Tuning a nanobody against an enamine/imine deaminase

A phenylalanine sits on a helix of the target, an enamine/imine deaminase, with an aspartate beside it and a lysine one turn along. Nearby loops complete the site with a mix of aromatic, aliphatic and charged side chains. All structures and binding outcomes here come from computation, and none from measurement.

Target sequence: MLPTTVEPSTCLCRAAFLNFNNTYFYKSIAMTKQLISSGSDFEAKIGYSRAVVHGSWVFVSGTTGFDYAKGSIADDVVAQTEQCFINIEAALVQAGSSLKDVVKVTYVLPNGSDFEPCWPVLQRYLGEVRPAAMVITAGLLDARMKIEIEVTAIKA

Starting nanobody: DVQLVESGGGLVQPGGSLRLSCAASGRTSGTYWMGWFRQAPGKAREFVVAIARDGTTEDAVSLEGRFTISRDNAKNTVYLQINSLRPEDTAVYYCASMDFEYSALVKYSSLYDYWGQGTLVTVSS

Backbone model:
Amino acid sequence: MLPTTVEPSTCLCRAAFLNFNNTYFYKSIAMTKQLISSGSDFEAKIGYSRAVVHGSWVFVSGTTGFDYAKGSIADDVVAQTEQCFINIEAALVQAGSSLKDVVKVTYVLPNGSDFEPCWPVLQRYLGEVRPAAMVITAGLLDARMKIEIEVTAIKA
Amino acid sequence: DVQLVESGGGLVQPGGSLRLSCAASGRTSGTYWMGWFRQAPGKAREFVVAIARDGTTEDAVSLEGRFTISRDNAKNTVYLQINSLRPEDTAVYYCASMDFEYSALVKYSSLYDYWGQGTLVTVSS
């Protein structure tokens, strides 16, 4: 016997009971979260996603200048910065967004002197968008990586 | 979806040399880092050396440079040259790979997704 076929009268917790499964209905309303994957086994292993979409919000994980097609990373920080934005844009497109929707950016560089050489690239990609920004110096998980960039976007 | 096959293990005398091979097949992104671990009887598995697709290497400091890794991306194969072999090098040597790019993590065996069956190296006095 089915448990209670409770259809809350006009409660917002019942989007449309085409099945009277409160778990399904609850998930449909509460679960607007979408996980965007890069296909990496590491995502499942330590519990993260390439990006997360929740409503109009898109949160893109920290992104390095690693060229996934080649399996390598350029030596030059300016080239790495270019690749970061290529990778970020790919993730945003998967999320139904674009760089024009970016509202927050964080830059992490092991060496603060590497930041200024990247400014022309930052201007090219974000010069019209002008998101809220933070920059810090800190070590990264691979000595070859000279910059890591994190963005948050709000879809139009 | 990555298969790793080691070869080249065997019995050697102290001071000798041995070359291990690990051929990979399957998903290319699953081999951003390829490495060697070893496990002596009754001991924990330990990191030996790893190599990235671009040739960058990470070595276990305690091995004193006696272990040299190289990589042939065209054959999707890594090689481990072991020189000046000692009895304490006796172990099963495992090839492993991961699709994560960060070198700081290559020494942690739990982060490698794909493993070979291992090849035994015995150094007898």

Numbering runs sequentially along each chain, with no antibody scheme. The nanobody's CDR3 meets the target's helix at D41, F42 and K45 and its loop from L141 to M145. CDR1 lies against the target's F66, Y68 and G71, and CDR2 reaches its R144. Each mutant is compared with the reference, the best design so far.

What does Y32W/A52L/F100P do? This mutant is predicted to bind far worse. The nanobody's Y32 lay against the target's F66, Y68 and G71, A52 grazed R144, and F100 touched F42. The mutant has no reliable pose, and no single swap can be blamed.

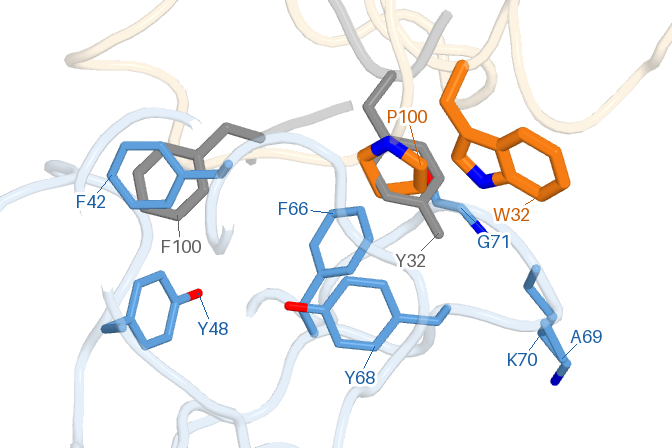
Y32W and F100P near the target's F42, F66, Y68 and G71, with old side chains gray, new ones orange and target residues blue. Each close-up shows one of several predicted models, with close polar atoms joined by dashes; a bond that most other predictions lack is treated as absent in the text.

How does T56Y, in CDR2, fare? It is expected to enhance affinity and becomes the reference. Both side chains rest against the target's R144, but the ring may cover more of the arginine. The nanobody's Y32 also trades its contacts with Y68 for a hydrogen bond to R144, and S103 gains one to the target's A143 backbone.

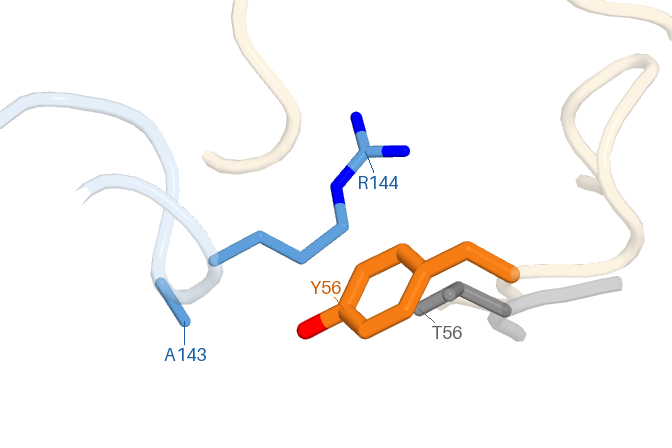
T56Y beside the target's A143 and R144.

What about F100Y, in CDR3? The swap is predicted to diminish binding. In the current reference, F100 leans on the target's F66, whereas the tyrosine lies against D41, F42 and K45 and hydrogen-bonds to K45. The new bond may not repay the ring's move away from F66.

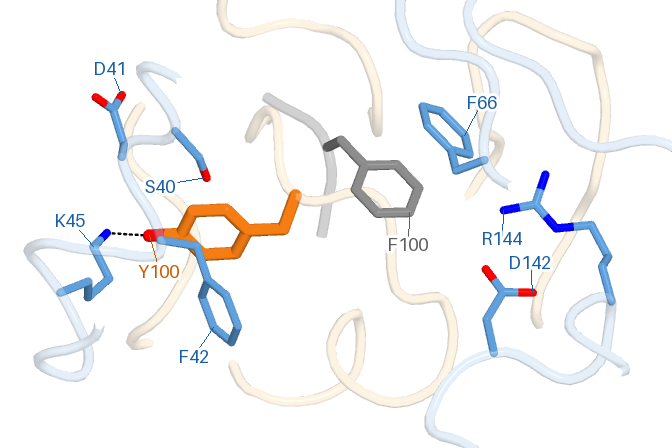
F100Y among the target's D41, F42, K45 and F66.

What comes of F100M/S110Y/D113N, all in CDR3? The mutant is predicted to bind better, and all three swaps enter the reference. M100 contacts the target's F42 instead of F66. Where S110 only brushed the target's K45, Y110 lies along it and forms hydrogen bonds involving the backbone of each residue. N113 gives up a salt bridge to K45, but replaces a like-charge encounter with the target's D41 by a hydrogen bond. This mutant alone cannot apportion the credit.

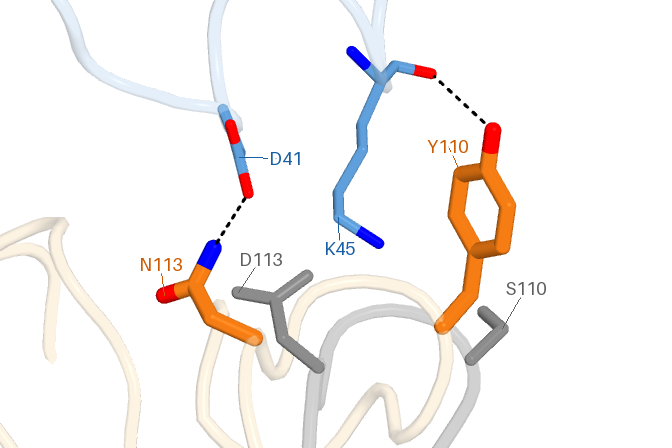
D113N and S110Y with the target's D41 and K45.

How does N113R compare? It is expected to reduce affinity sharply. Arginine replaces the hydrogen bond to the target's D41 with a salt bridge, while the nanobody's Y32 loses its hold on Y68. A long, positive side chain may fit poorly with the target's K45 so near, despite the new charge pair.

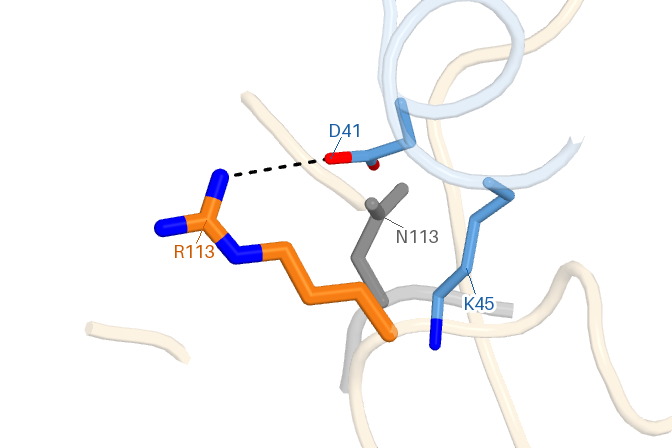
N113R near the target's D41 and K45.

What happens with Y102N, in the middle of CDR3? This swap is predicted to be strongly deleterious. The tyrosine was nestled among the target's F42, L141 and M145, and with asparagine no dependable pose emerges. A small polar amide is probably a poor match for these greasy neighbours.

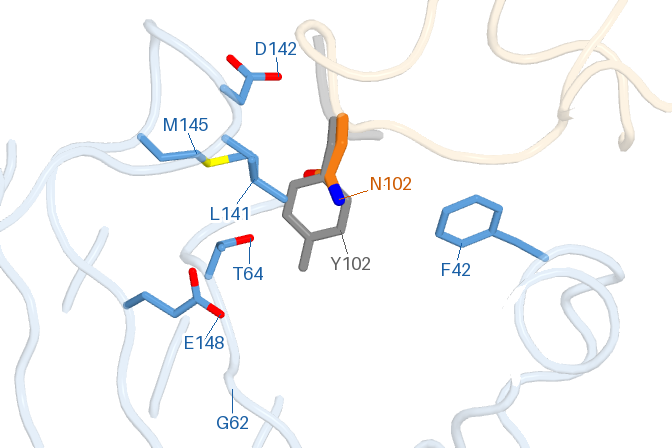
Y102N with the target's F42, L141 and M145.

And Y102V? The mutant is predicted to bind much worse. Valine touches the target's L141 and D142 but no longer reaches F42 or M145. Being hydrophobic seems insufficient without the ring's reach.

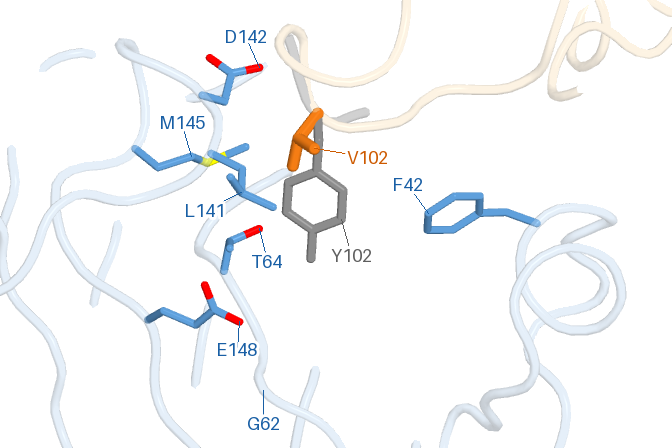
Y102V with the target's F42, L141, D142 and M145.

What is the effect of S103G, next door? It is predicted to boost binding and is carried forward. Glycine keeps the backbone hydrogen bond to the target's D142, but loses serine's close contact with that residue and a backbone bond to L141. These contacts do not explain the gain, though glycine may ease the bend of the loop.

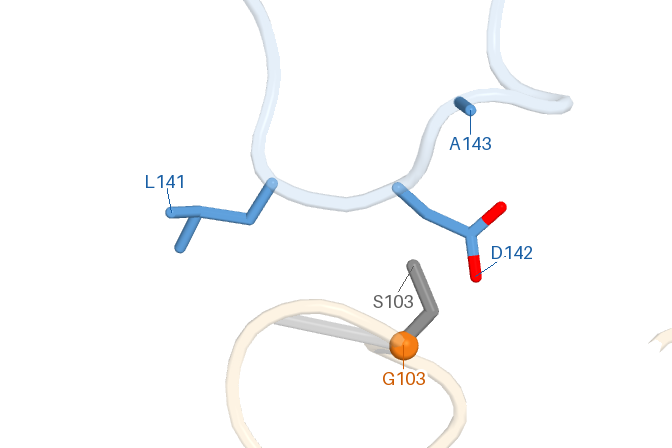
S103G beside the target's L141, D142 and A143.

How does CDR3 take L111H? A large drop in affinity is expected. Histidine touches the target's F42, as leucine did, so contact alone is no guide. The more polar imidazole is probably a poorer partner for the phenyl ring.

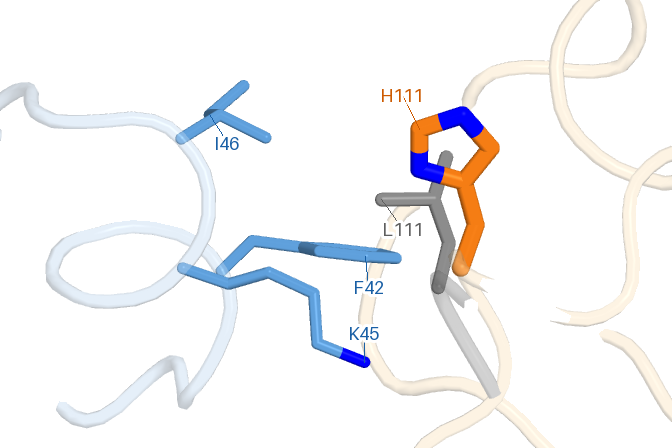
L111H near the target's F42, K45 and I46.

What follows from L105A, in the same loop? This mutant is predicted to bind far worse. Leucine pressed against the target's F42, while alanine makes no lasting contact. The nanobody's D99 also loses the target's S40, and Y110 loses its bond to the K45 backbone, suggesting that the leucine steadies much of CDR3.

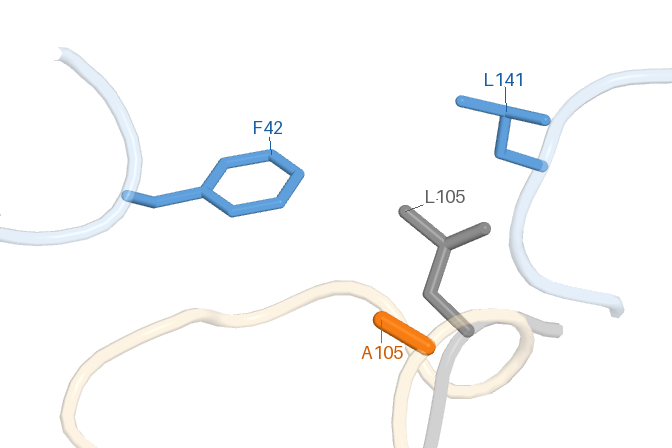
L105A with the target's F42 and L141.

Where does Y102R lead? It is predicted to diminish binding greatly. The tyrosine's contacts with the target's F42, L141 and M145 give way to an uncertain pose. Arginine has length, but it presumably brings a charge where a broad ring fits best.

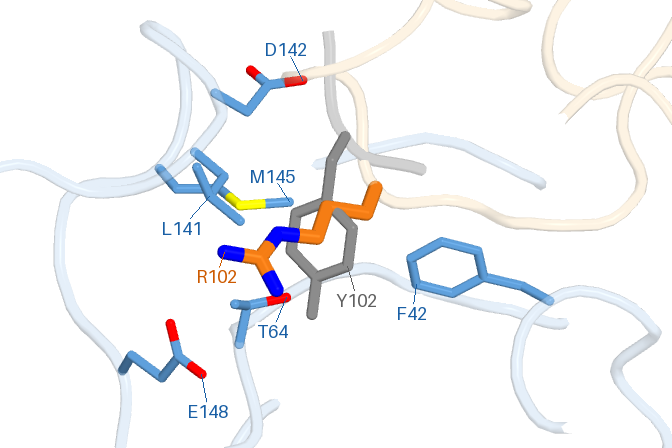
Y102R laid onto the reference pose, near the target's F42, L141 and M145.

What does Y32R/Y110N/L111H bring? The combination is predicted to be highly deleterious. The original nanobody residues met the target's F66, Y68 and G71 (Y32), K45 (Y110) and F42 (L111), and the mutant cannot be placed with confidence. L111H was already costly alone, so little is learned about the other two swaps.

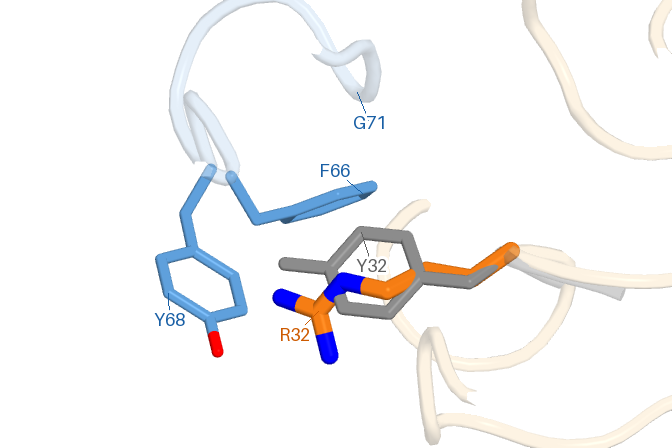
Y32R near the target's F66, Y68 and G71.

How does R27N, in CDR1, turn out? It is predicted to be neutral, so the reference keeps arginine. R27 formed a salt bridge with the target's D41 in the starting design but only skims it by now, and asparagine has no stable contact. There was probably little left to lose.

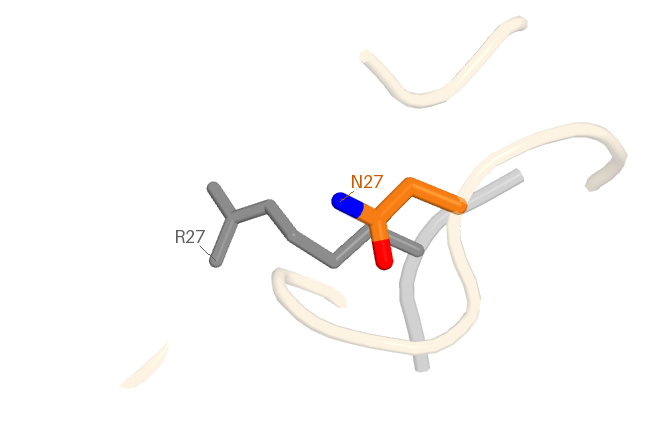
R27N with the old binder laid onto the new pose and no target residue close enough to be drawn.

What about Y114L, at the end of CDR3? Affinity is expected to stay about the same, and the swap is not kept. Tyrosine hardly reached the target's D41, and leucine makes no persistent contact, which suggests a position at the rim.

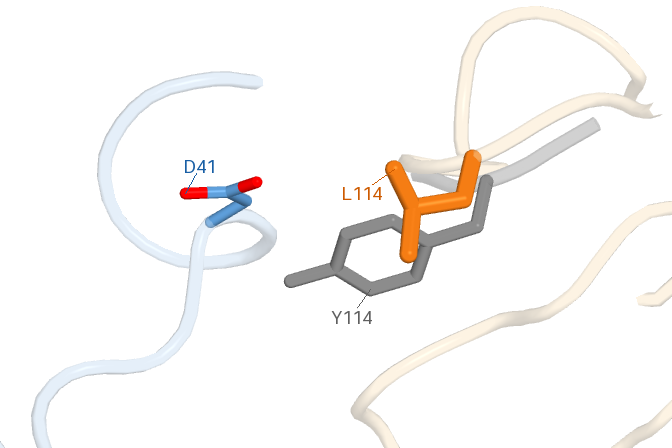
Y114L near the target's D41.

What does Y56I do in CDR2? The mutant is predicted to bind about as well, and tyrosine stays. Isoleucine rests against the target's R144 just as the ring did. Since threonine fared worse than tyrosine, nonpolar surface may matter more here than aromaticity.

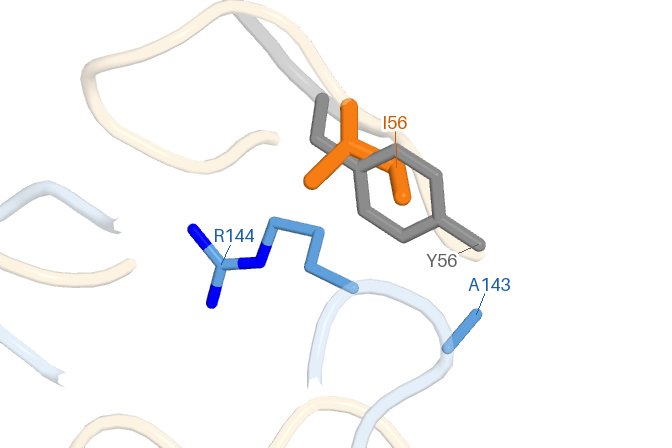
Y56I beside the target's A143 and R144.

How does Y32K/L105N/Y114R fare? It is expected to reduce affinity severely, and no trustworthy pose is found. The swaps replace the nanobody's ring against the target's F66, Y68 and G71, a leucine against F42, and a marginal contact with D41. Given L105A, losing that leucine could be enough, but the effects cannot be separated.

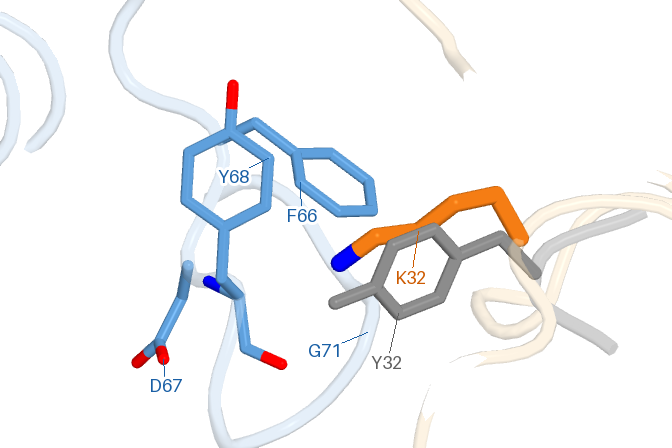
Y32K laid onto the reference pose, near the target's F66, Y68 and G71.

What happens with L111A? Binding is predicted to be much worse. Alanine only grazes the target's F42 and K45, and the nanobody's Y102 loses its own contact with F42. Together with L111H, this suggests that the position needs both bulk and a nonpolar character.

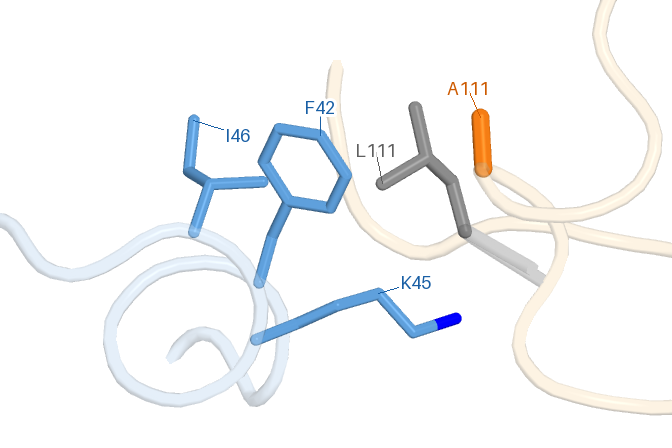
L111A near the target's F42, K45 and I46.

And the reversal N113D? It is predicted to be deleterious. Asparagine lay against the target's D41, while aspartate regains the salt bridge to K45 but again puts a negative charge beside D41. This isolates one of the earlier three swaps and, with N113R, suggests that a neutral side chain best suits a spot between opposite charges.

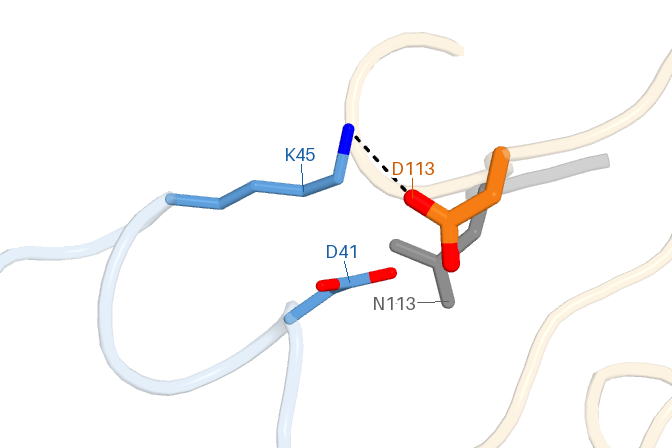
N113D with the target's D41 and K45.

The best design overall carries T56Y/F100M/S103G/S110Y/D113N. It is predicted to bind far better than the starting nanobody, with moderate confidence in the modelled interface.

Final nanobody: DVQLVESGGGLVQPGGSLRLSCAASGRTSGTYWMGWFRQAPGKAREFVVAIARDGYTEDAVSLEGRFTISRDNAKNTVYLQINSLRPEDTAVYYCASMDMEYGALVKYSYLYNYWGQGTLVTVSS

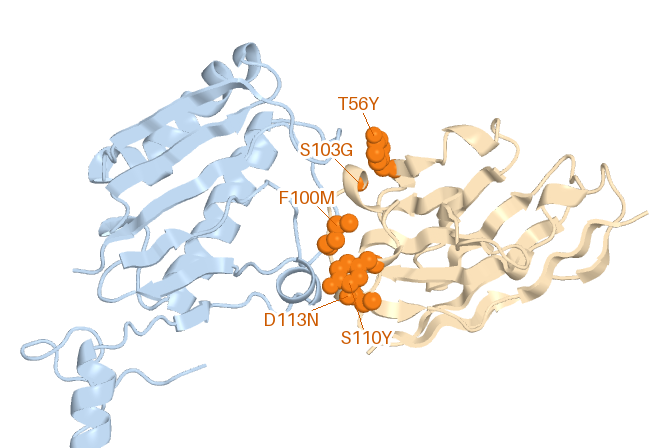
The whole final complex, with the target pale blue, the nanobody pale orange and side chains that differ from the start as orange spheres.

The predictions favor a hydrophobic cluster around the target's F42, built from the nanobody's leucines at 105 and 111 and a tyrosine at 102 that also reaches the target's L141 and M145. They favor glycine at nanobody position 103, neutral asparagine at 113 beside the target's D41, and tyrosine or isoleucine at 56 against its R144. M100 and Y110 belong to the best design, though neither was tested alone. The nanobody's Y32, against the target's F66, Y68 and G71, was only changed in company, so its own worth is uncertain. Positions 27 and 114 look tolerant.

What the predictions disfavor is shrinking the nanobody's side chains at 102, 105 or 111, putting polar or charged replacements at 102 or 111, using tyrosine at 100, and placing either charge at 113. On this target, an added salt bridge or hydrogen bond is no guarantee of better predicted binding, and close nonpolar cover of F42 appears to matter most.